The target, a cupin domain protein from Planctomycetota: MDARAAAWNDLPKDHPMALLTRRRMIGEKVMVSHITLERGFKLQTHQHDNEQISCIVSGKLKFGLGEPGSPEYREETVCTGGVLLLPSNCPHSAEAIETTVVLDIFAPPSAGTGIDAHAKT

The starting antibody Fv: VH: QVQLQQSGPGLVKPSQTLSLTCGISGDSVSNSYAEWNWLRQSPSRGLEWLGRTYFLSRFWNDYAVSMKSRITINPDTSRNQFSLQLNSVTPEDTAVYYCARISEDDDDDGIELTAVWGRGTLVTVSS VL: QSVLTQPPSASGTPGQRVTISCSGSSSLLENLYINWYQQVPGKPPKLLIYYNNYRPSGVSDRFSGSKSGTSASLAISGLQSEDEADYYCEAKDFFIDSWVFGGGTKLTVL

Structure prediction before any mutation:
Amino acid sequence: MDARAAAWNDLPKDHPMALLTRRRMIGEKVMVSHITLERGFKLQTHQHDNEQISCIVSGKLKFGLGEPGSPEYREETVCTGGVLLLPSNCPHSAEAIETTVVLDIFAPPSAGTGIDAHAKT
Amino acid sequence: QVQLQQSGPGLVKPSQTLSLTCGISGDSVSNSYAEWNWLRQSPSRGLEWLGRTYFLSRFWNDYAVSMKSRITINPDTSRNQFSLQLNSVTPEDTAVYYCARISEDDDDDGIELTAVWGRGTLVTVSS
Amino acid sequence: QSVLTQPPSASGTPGQRVTISCSGSSSLLENLYINWYQQVPGKPPKLLIYYNNYRPSGVSDRFSGSKSGTSASLAISGLQSEDEADYYCEAKDFFIDSWVFGGGTKLTVL
């Protein structure tokens, strides 16, 4: 696979969910999703085999970590310049407290936005 | 402008492989702004999505959970087409099969989502 | 067995306004866009509404879509005889990378 460069605005954009705009660059072993979440975006608890690192470029994103109602459950709010590691199969949810731009890094790559119930490796 | 031309046999025996091809004119199967889908429709099951192929740095495939063990969708850039193979068919696989292109164009006037469907191919699975 | 539920039939007379509902679980509908398809007998489905309430070019403004909570609706104003068709709601279920269709609604125009 050859090295290549692109601006985010030159990559295909899609809208997989309400309040979510996504662009992706996908390598063989890693990918990055550039995601804009409008204020009020909520994503229910899910998990996937991919490891994920979420880098908050701007905004405020509240993560629910672990299964809701379990003793392990906790919330983490990550703001501009913050970063969160989501290990393989870590249950998590998200809420955009304000409009947020996030870079989600996945390894291995997945065509879905980190939901791996039927994603391929 | 974009047109889809379906081809393939209309009769398949049980336990055999169903094979269909969707030819593309007016676009490329490697267009990253489009996805290339197979669906089917029967009176008993209604509309069912089977899977898709699309190009983001390389070709990706997504398959319906119920079909995952039997289905293959192959893009072919040299012929500008994409195919469906469904293994080990039974009479329950009798349906009208459709290919469909979904694409999104996001410009100054906002989002325009376009869907183009093939004519449909009736495939009967019978002895 | 569909996770999107539609009434099996609907009817109206020319000039009336008709609505067709589409419902599902809160987890399915809360975050997902709903699309609507029209299918005239003997033809493939035609995209009518996408992303809850957008119309493709060439679709009459008599058709409108909305979504609230766990329910979505297709509205047809100024009902015409050519509106007699089957109507399907659909969601791309982001969590399983799959399309989900409602069971369809047969609209009769009297």

The site centers on target Pro12 to Ala18, a mostly loop stretch flanked by Ile26, Lys42 to Gln44, and the loop from Pro109 onward. Binder residues are marked heavy or light, all others belong to the target, and numbering is sequential along each chain. Every structure and binding effect here is a prediction, however plausible, and none is measured. Each variant is compared with the parent, the best design so far.

Problem. Heavy Ser32 grazes Pro12, and light Tyr33 rests on His15, Met17 and Ala18. With heavy serine 32 to arginine and light tyrosine 33 to serine, is predicted binding tighter or looser?

Solution. Far looser, with no reliable pose. Losing the ring probably strips cover from the central loop, though arginine may contribute.

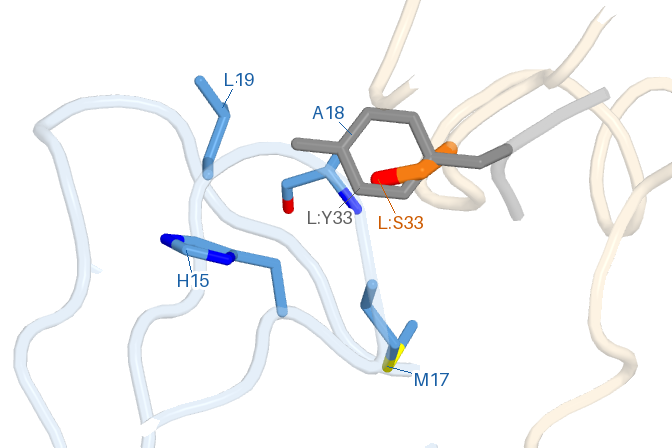
Light tyrosine 33 to serine beside His15, Met17 and Ala18, with the old side chain gray, the new one orange and target residues blue. Throughout, dashed lines are the polar contacts of just the one model drawn; the text goes by what most predictions agree on, which may be fewer bonds.

Problem. Light Phe95 lies against Met17, Leu43, Gln44 and Ile115, while heavy Ala34 and light Ile96 make no lasting contact. Where do heavy alanine 34 to serine, light phenylalanine 95 to isoleucine and light isoleucine 96 to threonine land?

Solution. Below the parent, by prediction. Light Ile95 only brushes His118, and light Phe94 loses Thr113 and Ile115. A branched side chain seems a poor replacement for the flat ring.

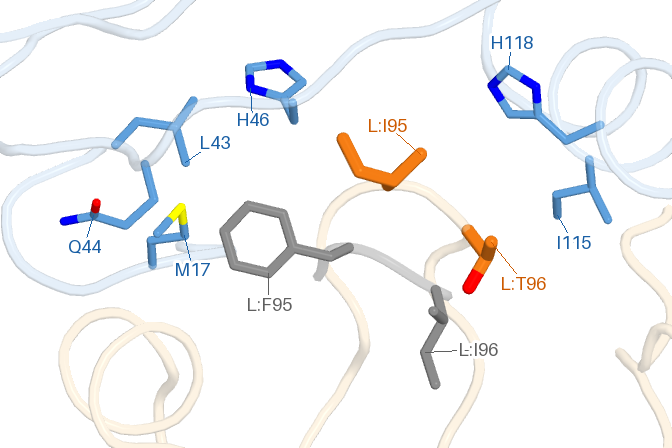
Light phenylalanine 95 to isoleucine and isoleucine 96 to threonine near Met17, Leu43 and Gln44.

Problem. Light Tyr33 and light Tyr51 share His15, and light Ile96 has no regular partner. Does affinity improve with light tyrosine 33 to histidine, tyrosine 51 to isoleucine and isoleucine 96 to proline?

Solution. No, predicted affinity drops sharply, and the pose is uncertain. His15 may need its tyrosine neighbors, or proline may distort light CDR3.

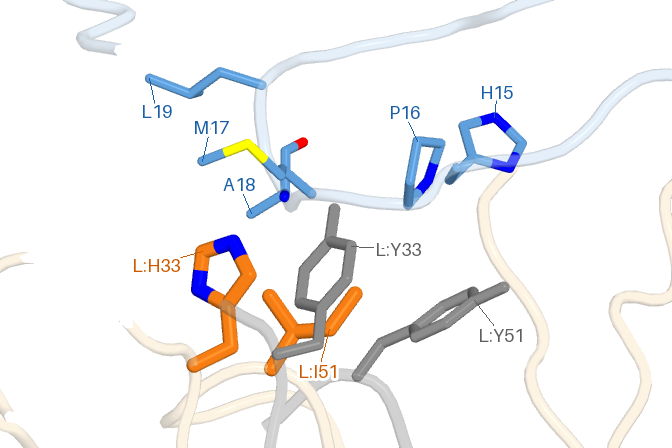
Light tyrosine 33 to histidine and tyrosine 51 to isoleucine around His15 and Met17.

Problem. Heavy Glu104 hydrogen-bonds to His15, light Phe94 covers Pro16, Met17, Thr113 and Ile115, and light Asp97 skims Gly112 and Ile115. Do heavy glutamate 104 to leucine, light phenylalanine 94 to tyrosine and light aspartate 97 to tyrosine tighten or loosen binding?

Solution. They are predicted to loosen it greatly, leaving no dependable pose. Leucine cannot keep the His15 bond, which is one possible cause.

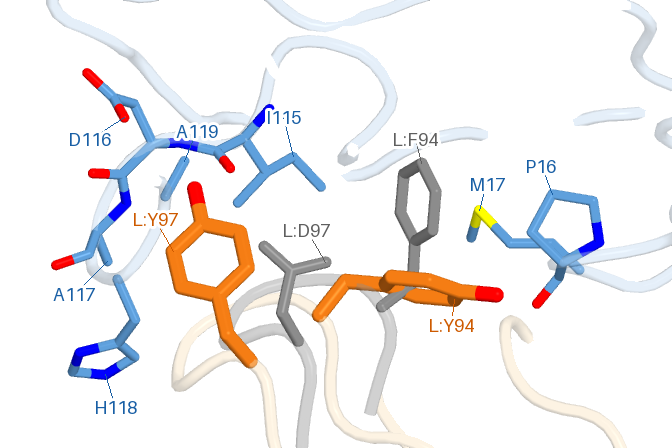
Light phenylalanine 94 and aspartate 97, each to tyrosine, laid onto the parent's pose near Pro16, Met17 and Ile115.

Problem. Heavy Ile111 touches His15, light Asn31 touches Met17 and bonds to the Ala18 and Lys42 backbones, and light Asp97 is peripheral. Where do heavy isoleucine 111 to valine, light asparagine 31 to glutamine and light aspartate 97 to glutamate land?

Solution. Above the parent in the prediction, so this variant replaces it. These conservative substitutions keep their contacts. Elsewhere, heavy Asp106 gains a salt bridge to Arg23 and heavy Tyr54 leaves Ala111. The bridge may help, but no single substitution can be credited.

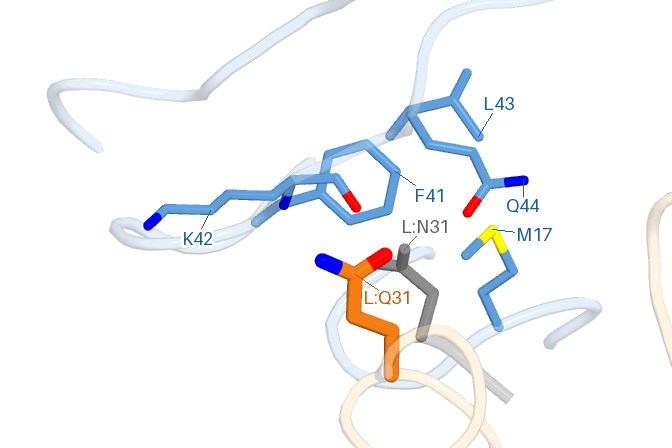
Light asparagine 31 to glutamine beside Met17, Lys42 and Gln44.

Problem. Heavy Asp106 pairs with Arg23, heavy Asp107 has no stable contact, and light Gln31 meets Met17, Ala18 and Lys42. Does affinity improve with heavy aspartate 106 to asparagine, heavy aspartate 107 to glycine and light glutamine 31 to lysine?

Solution. No, computed affinity falls. Heavy Asn106 hydrogen-bonds to Lys13, Arg23 and the Asn9 backbone, light Lys31 trades Lys42 for Gln44, and light Phe94 loses Met17. Shifting toward positive charge probably suits these basic neighbors poorly.

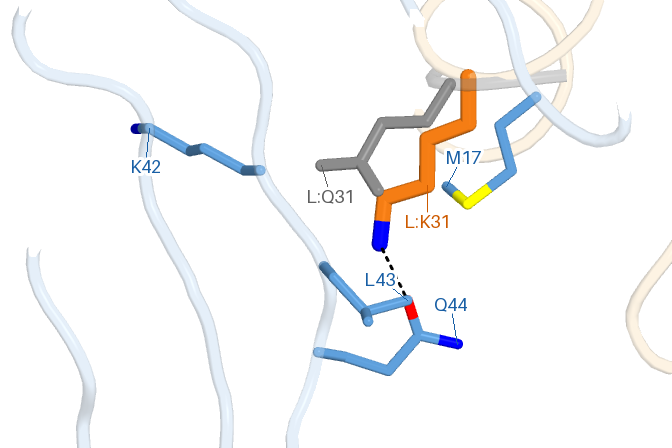
Light glutamine 31 to lysine near Met17, Lys42 and Gln44.

Problem. Heavy Ser32 grazes Pro12, light Tyr33 covers the central loop, and light Glu97 skims Gly112, Thr113 and Ile115. Is binding tighter or looser with heavy serine 32 to asparagine, light tyrosine 33 to threonine and light glutamate 97 to lysine?

Solution. Much looser, as modelled, with no trustworthy pose. The missing ring is again a suspect, although the charge reversal could matter too.

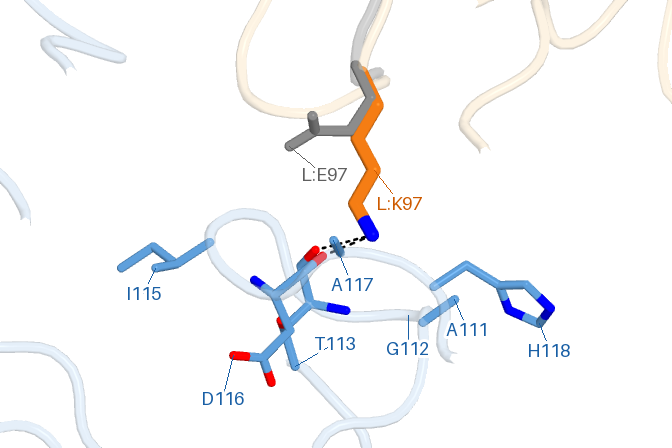
Light glutamate 97 to lysine near Gly112, Thr113 and Ile115.

Problem. Heavy Glu104 bonds to His15, and light Phe95 now rests on Leu43, Gln44 and His46. Where do heavy glutamate 104 to arginine and light phenylalanine 95 to methionine land?

Solution. Far below the parent, by prediction. Heavy Arg104 leaves His15 for Asp14, light Met95 loses Gln44, and the Arg23 salt bridge disappears. Like leucine, arginine cannot accept a hydrogen bond from histidine through its side chain, which may explain part of the drop.

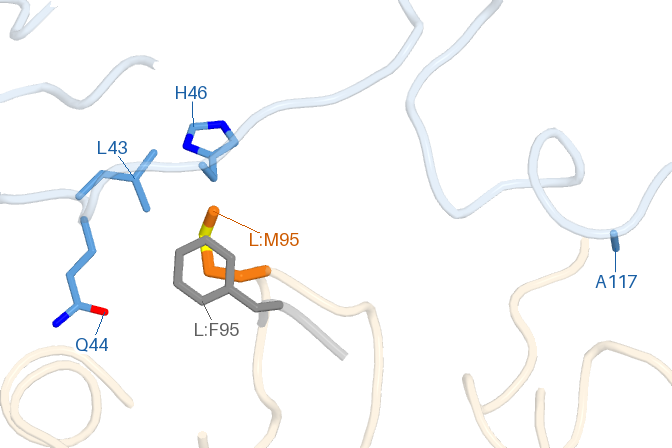
Light phenylalanine 95 to methionine beside Leu43, Gln44 and His46.

Problem. Heavy Val111 sits against His15, and light Leu29 has no lasting target contact. Does affinity improve with heavy valine 111 to glutamine and light leucine 29 to methionine?

Solution. Yes, predicted affinity rises, and this becomes the parent. Heavy Gln111 merely brushes Lys13 and His15, and light Met29 stays off the target. However, light Glu30 gains a salt bridge to Lys42 and heavy Tyr54 meets Gly112, while heavy Trp60 loses Pro109. The benefit may be indirect, through loop positioning.

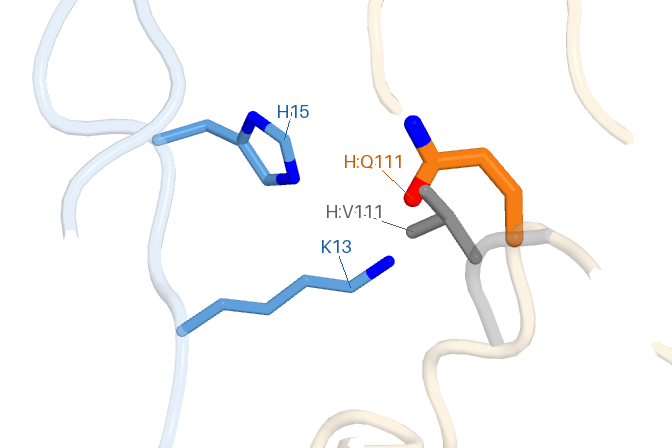
Heavy valine 111 to glutamine beside Lys13 and His15.

Problem. Heavy Ser57 bonds to Arg4 and the Ile26 backbone while nestling against Ile26. Light Tyr54 has no regular partner, and light Phe95 covers Met17, Leu43 and Gln44. Do heavy serine 57 to asparagine, light tyrosine 54 to lysine and light phenylalanine 95 to leucine tighten or loosen binding?

Solution. The model has them loosening it. Heavy Asn57 keeps the hydrogen bonds without the close packing, and light Leu95 moves to Ala117. Vacating the Met17 and Leu43 surface is a likely cost.

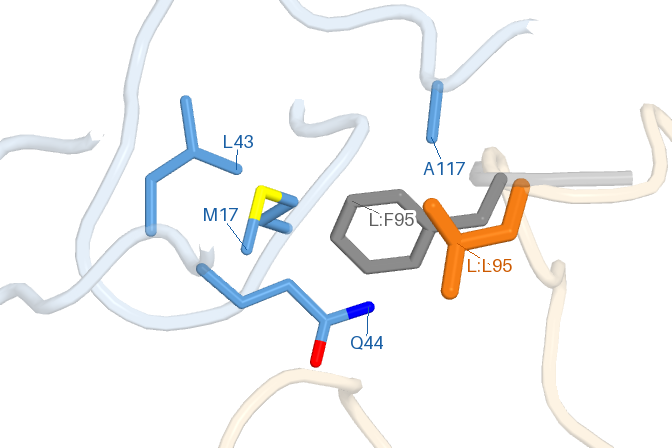
Light phenylalanine 95 to leucine among Met17, Leu43, Gln44 and Ala117.

Problem. Heavy Asp106 now only grazes Asn9 to Leu11 and Arg23, light Glu30 pairs with Lys42, and light Tyr33 adds a bond to the Leu19 backbone. Where do heavy aspartate 106 to tyrosine, light glutamate 30 to serine and light tyrosine 33 to phenylalanine land?

Solution. Far below, with no reliable pose predicted. The ring survives, but the missing hydroxyl and acidic groups could each be responsible.

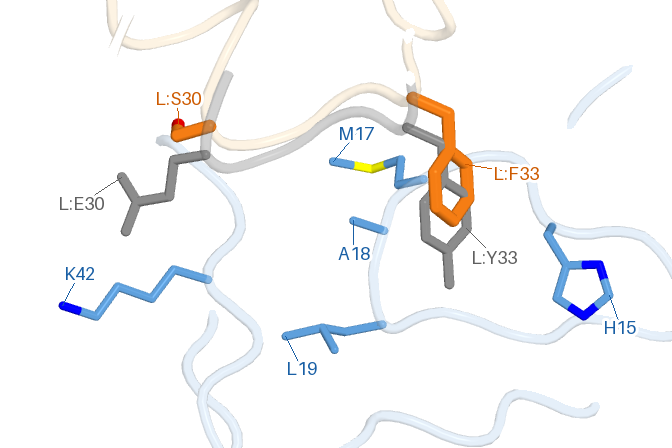
Light tyrosine 33 to phenylalanine and glutamate 30 to serine near His15, Leu19 and Lys42.

Problem. Heavy Tyr54 touches Gly112 and bonds to its backbone, heavy Gly110 skims Lys13, and light Tyr33 spans His15 to Leu19. Does affinity improve with heavy tyrosine 54 to histidine, heavy glycine 110 to glutamine and light tyrosine 33 to serine?

Solution. No, computed affinity drops, though a pose persists. Heavy His54 just reaches Arg24, heavy Gln110 still skims Lys13, and light Ser33 only grazes Ala18. Smaller side chains apparently leave both tyrosine sites underfilled.

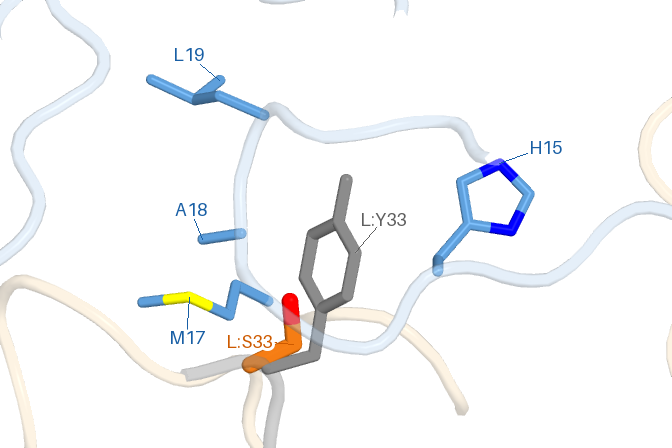
Light tyrosine 33 to serine beside His15, Met17, Ala18 and Leu19.

Problem. Heavy Ser57 bonds to Arg4 and Ile26, heavy Trp60 covers Ile26, Ser110 and Ala111, and light Glu97 brushes Ala111 and His118. Is binding tighter or looser with heavy serine 57 to valine, heavy tryptophan 60 to tyrosine and light glutamate 97 to tyrosine?

Solution. Looser, by prediction. Heavy Val57 touches Met1 and Ile26 without hydrogen bonds, and heavy Tyr60 keeps only Ala111. These losses seem to outweigh light Tyr97 settling on Thr113.

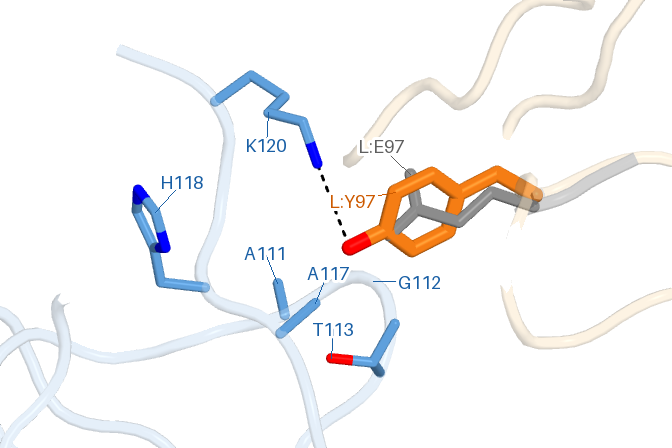
Light glutamate 97 to tyrosine near Ala111, Thr113 and His118.

Problem. Heavy Gln111 brushes Lys13 and His15, and light Phe95 covers Met17, Leu43 and Gln44. Where do heavy glutamine 111 to valine and light phenylalanine 95 to leucine land?

Solution. Below the parent in the model. Heavy Val111 makes no lasting contact, light Leu95 touches Gln44 and Ala117, and light Gln31 loses its hold on Gln44. Both leucine variants weaken that hold, suggesting the ring helps organize this corner.

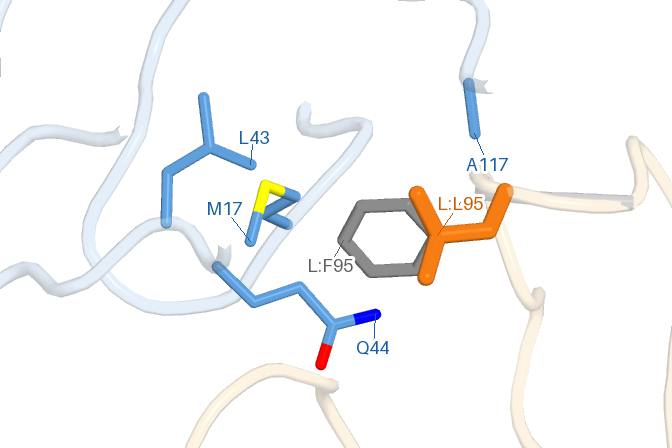
Light phenylalanine 95 to leucine near Met17, Leu43, Gln44 and Ala117.

Problem. Heavy Leu56 lies on Pro12 and Ile26, while light Tyr33 and light Tyr51 meet at His15. Does affinity improve with heavy leucine 56 to histidine, light tyrosine 33 to phenylalanine and light tyrosine 51 to glycine?

Solution. No, predicted affinity falls steeply. Heavy His56 and light Phe33 preserve the packing, but the Leu19 bond goes, light Gly51 loses His15, and the Lys42 salt bridge breaks. A ring at light 33 alone seems insufficient to secure the loop.

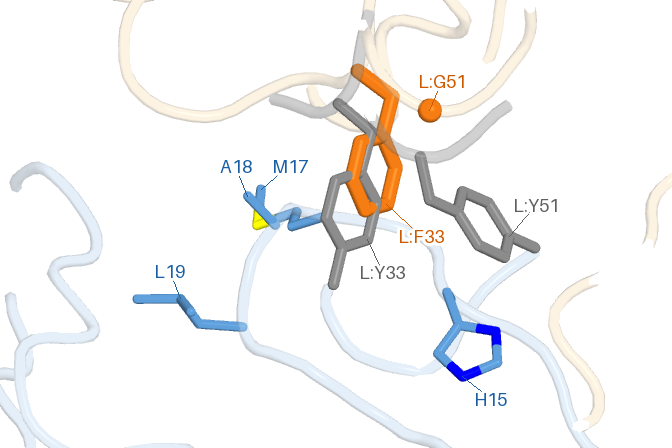
Light tyrosine 33 to phenylalanine and tyrosine 51 to glycine around His15, Met17 and Leu19.

Problem. Heavy Ser32 grazes Pro12, light Tyr33 spans the central loop, and light Phe94 bridges Pro16 and Met17 to Ile115, Asp116 and Ala117. Do heavy serine 32 to tyrosine, light tyrosine 33 to serine and light phenylalanine 94 to threonine tighten or loosen binding?

Solution. They are predicted to loosen it greatly, and no convincing pose emerges. Removing both rings probably leaves Met17 poorly covered.

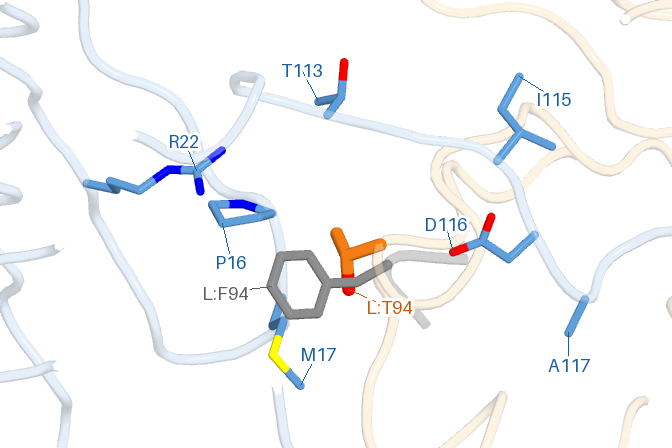
Light phenylalanine 94 to threonine near Pro16, Met17 and Ile115.

The best design carries heavy isoleucine 111 to glutamine, with light leucine 29 to methionine, asparagine 31 to glutamine and aspartate 97 to glutamate. It is predicted to bind better than the start, with moderate confidence in its interface.

Its sequence: VH: QVQLQQSGPGLVKPSQTLSLTCGISGDSVSNSYAEWNWLRQSPSRGLEWLGRTYFLSRFWNDYAVSMKSRITINPDTSRNQFSLQLNSVTPEDTAVYYCARISEDDDDDGQELTAVWGRGTLVTVSS VL: QSVLTQPPSASGTPGQRVTISCSGSSSLMEQLYINWYQQVPGKPPKLLIYYNNYRPSGVSDRFSGSKSGTSASLAISGLQSEDEADYYCEAKDFFIESWVFGGGTKLTVL

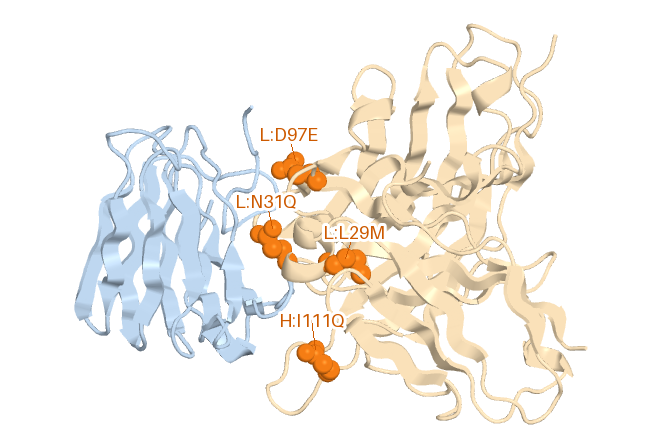
The whole final complex, with the target pale blue, the binder pale orange and side chains that differ from the start as orange spheres.

What does this target want? The predictions favor aromatic cover over His15 to Ala18 from light Tyr33, Tyr51, Phe94 and Phe95, with the light Tyr33 hydroxyl reaching Leu19. They favor polar partners around that core: heavy Glu104 for His15, light Glu30 for Lys42, and light Gln31 for Gln44. Near Ile26, they favor the small, hydrogen-bonding heavy Ser57 and the broad heavy Trp60, with heavy Tyr54 on Gly112.

They disfavor replacing light Tyr33, putting aliphatic side chains at light 95, and removing the acids at heavy 104 and 106. The gains come from changes at the margins that leave the aromatic core intact. Since substitutions always come in groups, each preference remains an inference.